Designing a nanobody against a glutaredoxin domain-containing protein

A tryptophan in a loop is the most distinctive residue of this site on a glutaredoxin domain-containing protein from Hymenobacteraceae. The site also includes a phenylalanine, a valine and several charged side chains. The binder is a nanobody of 122 residues.

The target sequence is: MPAKSILYGADWCKKTIAIQGYFEERDLDFHYIDVEKSEEAMQAIKDMNRGRVRFPMVVIGEGTPMKNPSPEELDTALEEKG

The starting nanobody sequence is: EVQLLESGGGEVQPGGSLRLSCAASGFTISDNIMSWYRQAPGKQREWVSTIHADGTTVYAESVKGRFTISRDNAKNTLYLQMSSLRAEDTAVYYCAKFELDDDDGYYGNISWGQGTLVTVKP

Here is the predicted structure of the unmutated complex.
Amino acid sequence: MPAKSILYGADWCKKTIAIQGYFEERDLDFHYIDVEKSEEAMQAIKDMNRGRVRFPMVVIGEGTPMKNPSPEELDTALEEKG
Amino acid sequence: EVQLLESGGGEVQPGGSLRLSCAASGFTISDNIMSWYRQAPGKQREWVSTIHADGTTVYAESVKGRFTISRDNAKNTLYLQMSSLRAEDTAVYYCAKFELDDDDGYYGNISWGQGTLVTVKP
């Protein structure tokens, strides 16, 4: 089974949009969560970042959350989980 | 002291147009991420549009093609040109200044205006 990919971000955020583009250009499935529309998602972001609200955050499978990963970091994470 | 003063709200018929203004003081608008949000009665505050410091604009899907965010750096004023207005656009519109670290994406303090009411008649 391919690893589940989750993107936490905001619709206005250029970095979030860039990561959406990464997945879309490669036809990779991902689940986008808008942190401004969910208190649960906002809390999840805080839990990932020692109480700070930082995004975009990407979680591949059960791996360590990555803050604003580069395409190369995403490539590596997907290969390691694959 | 950061201040944001919205104006330009009012009543309009469906299909009509309004231009909202947000006069800023205490900071330079073009050095900051500036946004419009709106809140209809009984609903959660909703993002509408953002202009980034470099001038890049982003729009919520519900307003793309109808709303245009812009700024006048000489007047230190943010604008929202609204066209083809619908009943669902009825809300209090807020100007917002974001403090973000471009490298970290830190969601810091947000300064809000008092809001300006837009009512689109049924």

Numbering runs sequentially along each chain, with no antibody scheme. All structures and binding effects here are computed, and none is measured.

In the starting model, the nanobody's framework residue W47, CDR2 residue T50 and CDR3 residue F98 lie against the tryptophan, target W12. Binder D54 pairs with target K14, binder D104 pairs with target R54 and K67, and binder Y37 and Y107 hydrogen-bond to target E36. Every change is made in the nanobody, and each variant is built from and compared with the current lead, the best design so far.

Problem: Is predicted binding gained or reduced with H52→Y, in CDR2?

Solution: Reduced. Binder H52 hydrogen-bonds to the backbone of target W12 and rests against target K14. With tyrosine, the model cannot place the nanobody reliably, so there are no new contacts to compare. The larger ring may fit poorly here. The starting design remains the current lead.

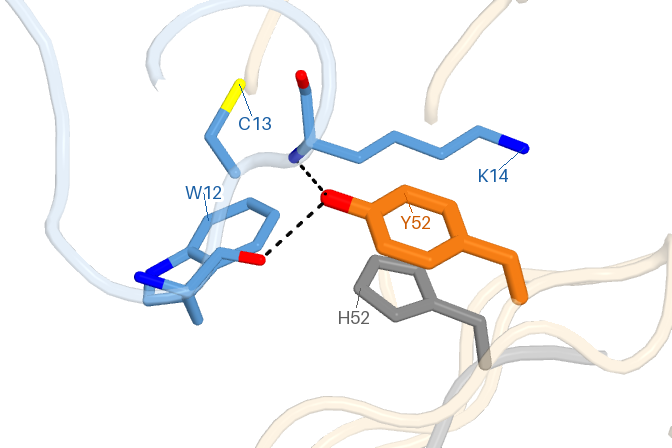
H52→Y is shown beside target W12, C13 and K14, with the old side chain gray, the new one orange and the target's residues blue. Each close-up shows one of several predicted models, with close polar atoms joined by dashes; the text goes by what most predictions agree on, which may be fewer bonds.

Problem: Say whether I110→Y, in CDR3, is expected to hurt or help binding.

Solution: It helps, by the prediction. The isoleucine has no lasting contact with the target, whereas the tyrosine hydrogen-bonds to E36 on a target helix. A hydroxyl suits a carboxylate, which plausibly explains the gain. Elsewhere, binder I33 meets target W12 and binder Y106 meets target K15, while the backbone of binder D103 loses its hydrogen bond to that lysine. This variant becomes the current lead.

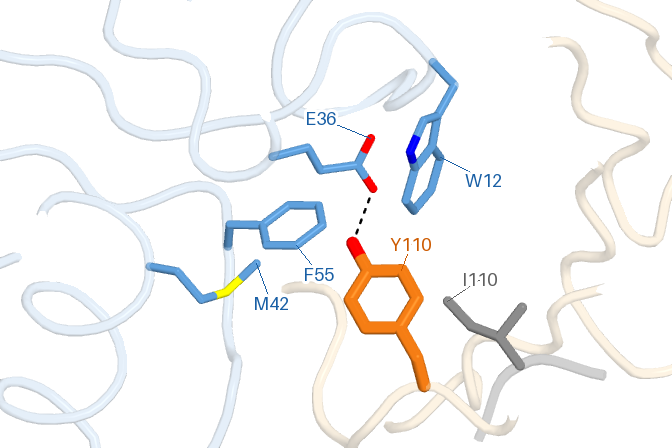
I110→Y is shown with target W12, E36, M42 and F55.

Problem: Does G108→S, in CDR3, improve modelled binding?

Solution: No, it makes predicted binding worse. Glycine and serine both only graze target V53, so the contacts do not explain the loss. Glycine allows backbone shapes that other residues resist, and the loop may need one. G108 stays.

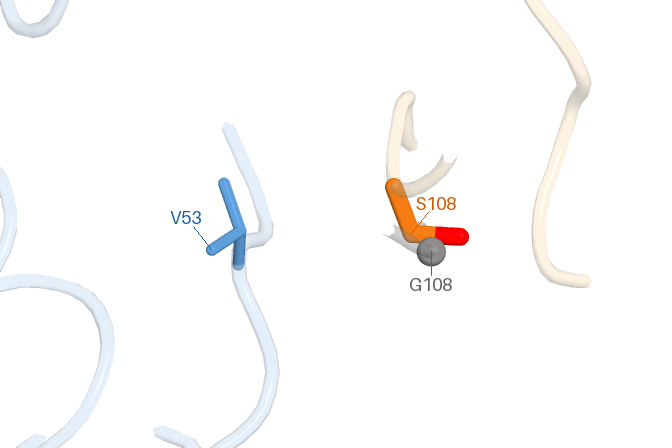
G108→S is shown with target V53.

Problem: Rate F98→I, in CDR3: helps, hurts, or neutral?

Solution: It is predicted to help. Both side chains sit against target W12, so the partner is the same and the reason is not evident. Perhaps the smaller, branched isoleucine keeps the hydrophobic contact with less crowding. I98 joins Y110 in the current lead.

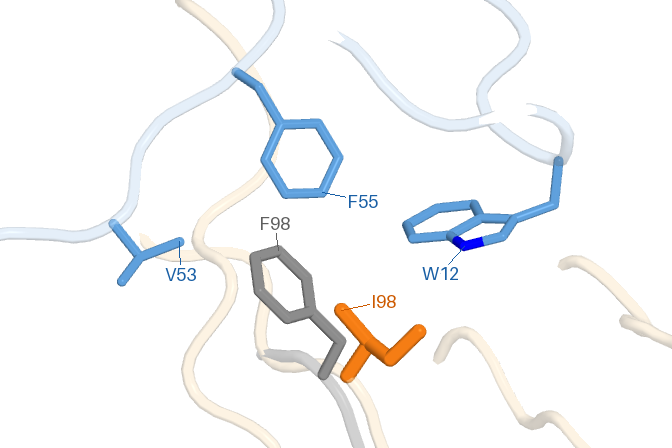
F98→I is shown with target W12, V53 and F55.

Problem: If Y110→V were the only difference from the current lead, would computed binding remain the same?

Solution: No, it would be expected to decrease. The tyrosine lies against target E36 and hydrogen-bonds to it, while the short, nonpolar valine finds no stable partner. The nanobody shifts on the target, and a new salt bridge between binder D101 and target R52 apparently does not compensate. Y110 stays.

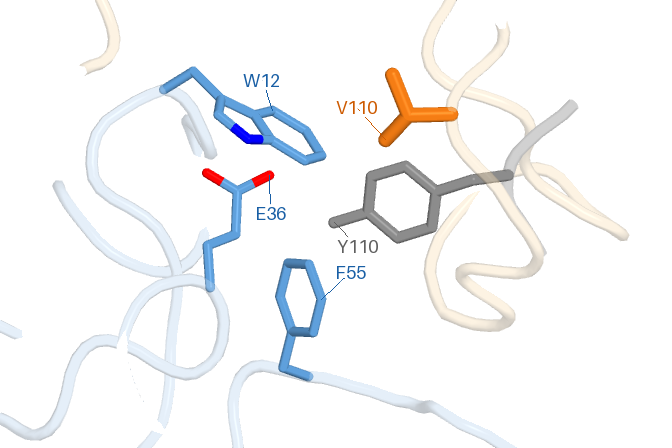
Y110→V is shown with target W12, E36 and F55.

Problem: Is binding gained or reduced in the model with V58→W, in CDR2?

Solution: Reduced. The valine only brushes target W12, and the tryptophan settles against both W12 and I17 of the target. Binder Q44 also reaches target E39. However, packing is lost between binder W47 and target D11, binder T56 and target K14, and binder Y110 and target E36. The large ring seems to gain its contacts at the expense of others, and V58 is kept.

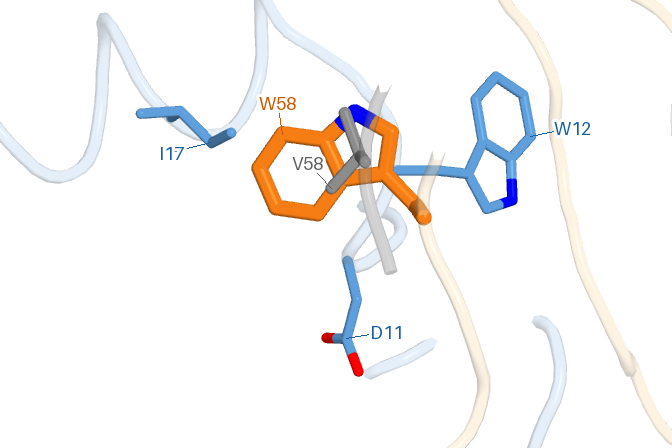
V58→W is shown with target D11, W12 and I17.

Problem: Say whether G105→T/Y106→V, in CDR3, hurts or helps predicted binding.

Solution: It helps. The glycine hardly meets target K15 and N68, but the threonine nestles against target R54, F55 and K67. At binder position 106, the tyrosine lies against target F55. The valine keeps that contact, adds target W12 and forms a backbone-to-backbone hydrogen bond with F55. Binder D101 also comes to rest on target R54.

Both new residues are beta-branched and tend to favor an extended backbone, which may help CDR3 lie along the target loop. This variant alone cannot divide the credit, and both changes enter the current lead.

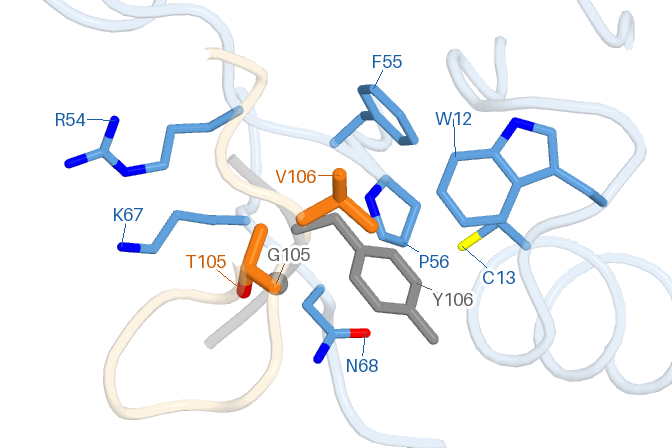
G105→T/Y106→V is shown with target residues including W12, R54, F55 and K67.

Problem: With CDR3 now altered, does H52→Y improve binding?

Solution: No, computed binding is worse again. This time there is a pose to inspect. Like the histidine, the tyrosine touches target W12 and K14 and hydrogen-bonds to the W12 backbone. It adds a hydrogen bond to K14, and binder Y107 gains contact with target R52. These contacts do not account for the loss, a reminder that extra contacts need not mean a better fit. H52 stays.

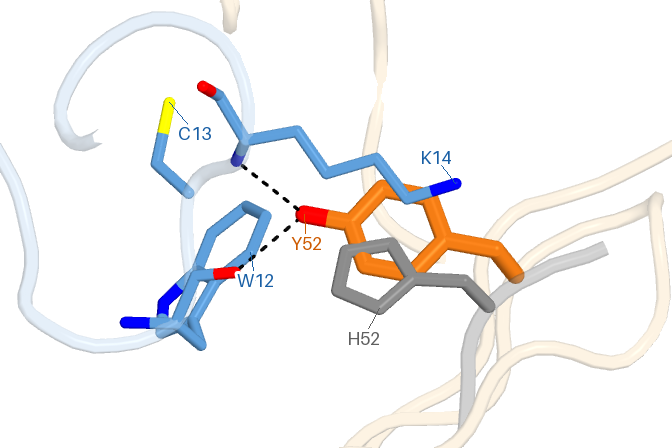
H52→Y is shown with target W12, C13 and K14.

Problem: Rate H52→D/V106→Y, in CDR2 and CDR3: helps, hurts, or neutral?

Solution: It hurts predicted binding greatly. The aspartate forms a salt bridge with target K14 but gives up the histidine's packing and its bond to the target W12 backbone. The tyrosine only skims target V53, R54 and F55, losing the valine's packing and backbone bond. Binder T105 also leaves target F55, and binder D101 no longer rests on target R54. Either change could be responsible, and neither is kept.

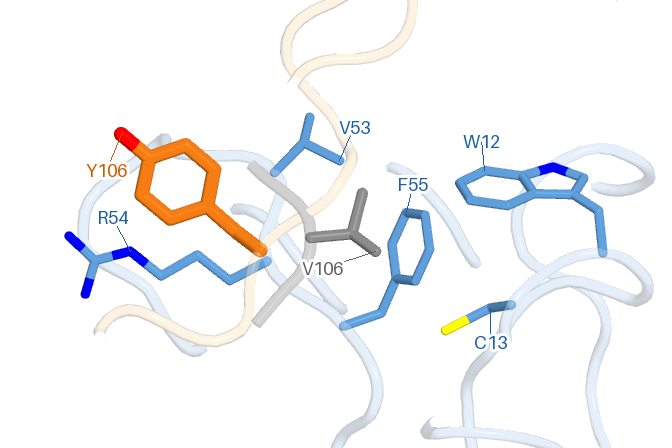
V106→Y, one of the paired changes, is shown with target W12, V53, R54 and F55.

Problem: If V106→Y/Y110→H were all that differed from the current lead, would binding remain the same?

Solution: No, it is predicted to fall sharply. The histidine preserves the hydrogen bond to target E36. The new tyrosine, though, lies against target R52 and V53, whereas the valine holds target W12 and F55. The pose moves: binder V58 meets target I17, binder H52 loses its packing against target W12, and binder D101 loses its packing and salt bridge with target R54. The two effects cannot be separated here, and the current lead stands.

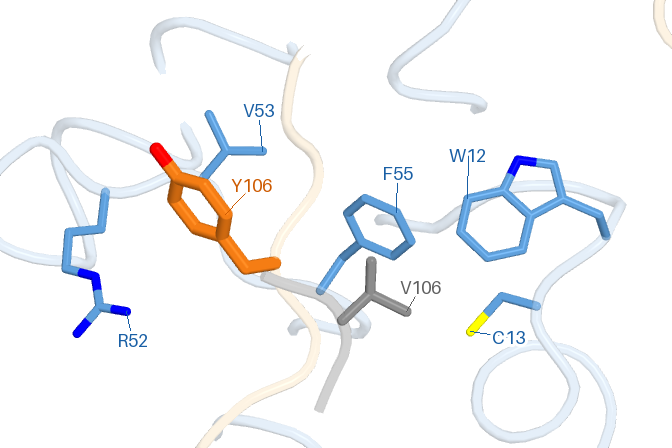
V106→Y from this pair is shown with target W12, R52, V53 and F55.

Problem: Is computed binding gained or reduced with I98→R?

Solution: Greatly reduced. The arginine keeps the isoleucine's contact with target W12, reaches target F55 and forms a salt bridge with target E36. Meanwhile, binder T105 parts from target R54 and F55. A long side chain may displace that stretch of CDR3, and partly burying a charge may add a cost. I98 stays.

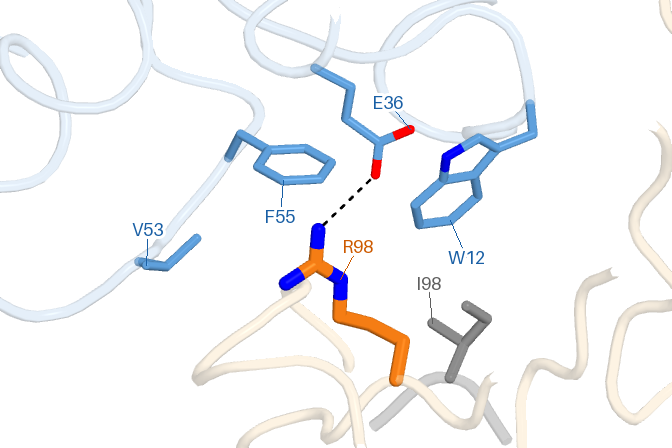
I98→R is shown with target W12, E36, V53 and F55.

Problem: Say whether T50→E/D103→E, in CDR2 and CDR3, hurts or helps binding.

Solution: It hurts badly in the prediction. In the current lead, binder T50 sits against target W12 and binder D103 forms a salt bridge with target K67. The variant has no dependable pose, so its contacts are unknown. A carboxylate pressed against the tryptophan could be unfavorable, but the longer acid at position 103 may also matter. Both changes are dropped.

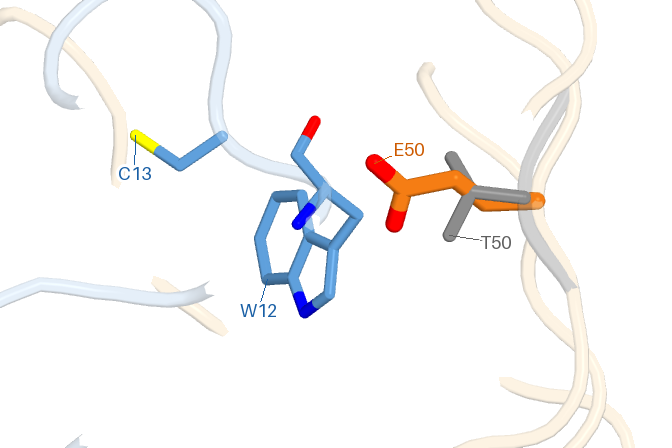
T50→E is shown with target W12 and C13, with the variant laid onto the current lead's pose.

Problem: Does Y110→L improve binding to the target?

Solution: No, modelled binding is far worse. Leucine cannot supply the tyrosine's hydrogen bond to target E36 and, like isoleucine and valine here, makes no persistent contact. CDR3 also trades partners. Binder D101, V106 and Y107 gain contacts with target R52, R54 and F55, respectively, while D101 loses its packing against target R54 and binder T105 leaves target R54 and F55. Hydrophobic bulk alone seems insufficient, and Y110 stays.

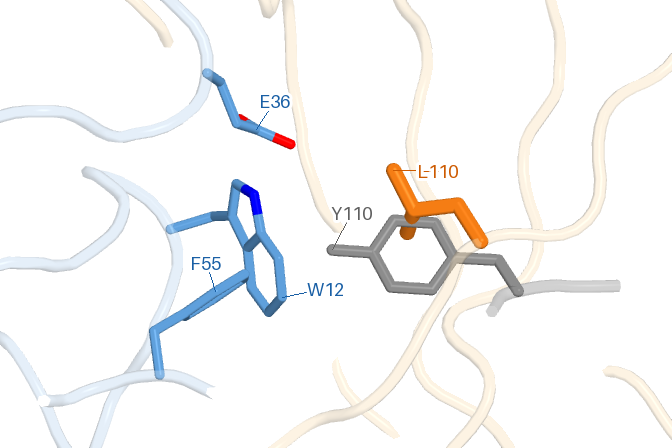
Y110→L is shown with target W12, E36 and F55.

Problem: Rate I98→W: helps, hurts, or neutral?

Solution: It hurts, with a large predicted loss. The tryptophan touches target F55 as well as the isoleucine's partner, target W12. As with arginine, binder T105 comes away from target R54 and F55, and binder G108 also loses its backbone hydrogen bond with target V53. Since phenylalanine, arginine and tryptophan all fare worse than isoleucine, size is the likely common cause. I98 is kept.

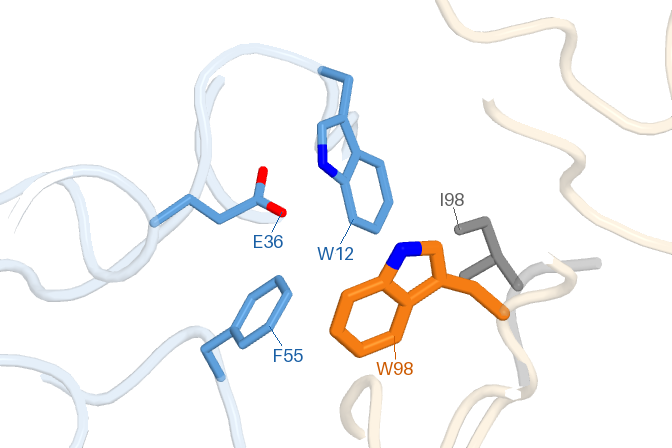
I98→W is shown with target W12, E36 and F55.

Problem: If V106→Y were the only difference from the current lead, would binding remain the same?

Solution: No, predicted binding would decrease. The tyrosine leans on target R52 and R54, giving up the valine's contacts with target W12 and F55, including the backbone bond. Target R54 gains a salt bridge with binder D103 but loses its packing with binder D101. V106 stays.

This single change shows that the valine matters in its own right. The loss is smaller than when H52→D or Y110→H accompanies it, which suggests that each of those adds a cost, at least alongside Y106.

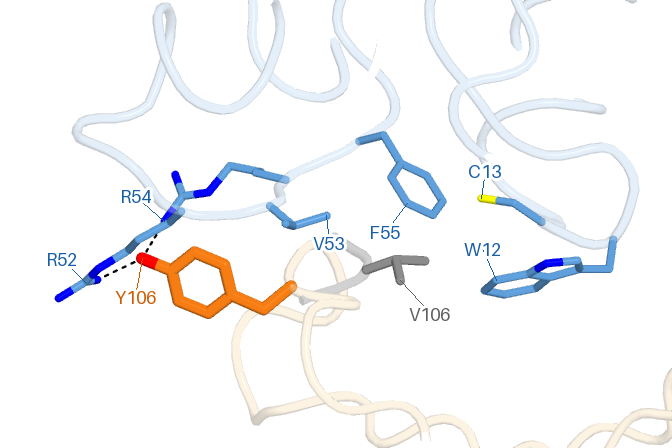
V106→Y is shown with target residues including W12, R52, R54 and F55.

Problem: Is binding expected to be gained or reduced with V106→W?

Solution: Reduced, by a wide margin. The tryptophan spreads over target R54, F55, M57 and K67 but lacks the valine's contact with target W12 and its backbone bond to F55. Binder G108 loses its backbone bond to target V53, and binder D101 and T105 lose their packing against target R54 and K67, respectively. The bulky ring probably keeps the two backbones apart. The current lead is unchanged.

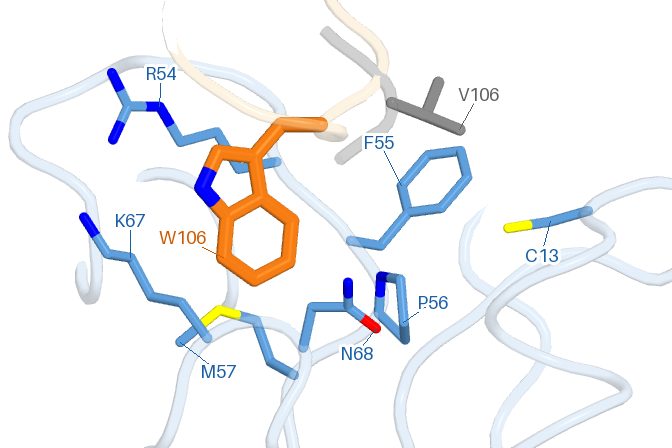
V106→W is shown with target residues including R54, F55, M57 and K67.

The best design overall carries F98→I/G105→T/Y106→V/I110→Y, all in CDR3. It is predicted to bind far better than the starting design, with moderate confidence in the modelled interface.

Its sequence is: EVQLLESGGGEVQPGGSLRLSCAASGFTISDNIMSWYRQAPGKQREWVSTIHADGTTVYAESVKGRFTISRDNAKNTLYLQMSSLRAEDTAVYYCAKIELDDDDTVYGNYSWGQGTLVTVKP

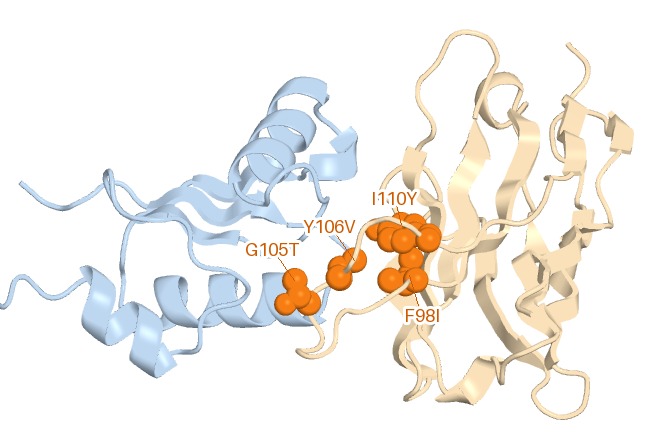
The whole final complex is shown with the target pale blue, the binder pale orange and the side chains that differ from the start as orange spheres.

The predictions favor a binder that surrounds target W12 without crowding it, using I33, W47, T50, H52, I98 and V106. Positions 98 and 106 do best with compact, branched hydrophobic side chains, and position 52 with histidine. They also favor a CDR3 that pairs backbone to backbone with the target, binder V106 with target F55 and binder G108 with target V53, while binder T105 rests against target R54, F55 and K67.

Around this core, the favored design offers target E36 hydrogen bonds from binder Y37 and Y110. It meets the target's basic residues with aspartates: binder D54 for target K14, binder D101 for target R54 and K67, and binder D103 for target K67.

On the binder, the predictions argue against aliphatic residues at 110, large side chains at 58, 98 and 106, tyrosine at 52 and serine at 108. Acids at 50 and 52 are suspect, though they appear only in paired changes. A new salt bridge or a broader contact is generally not favored when it disturbs the fit of CDR3 along target V53, R54 and F55.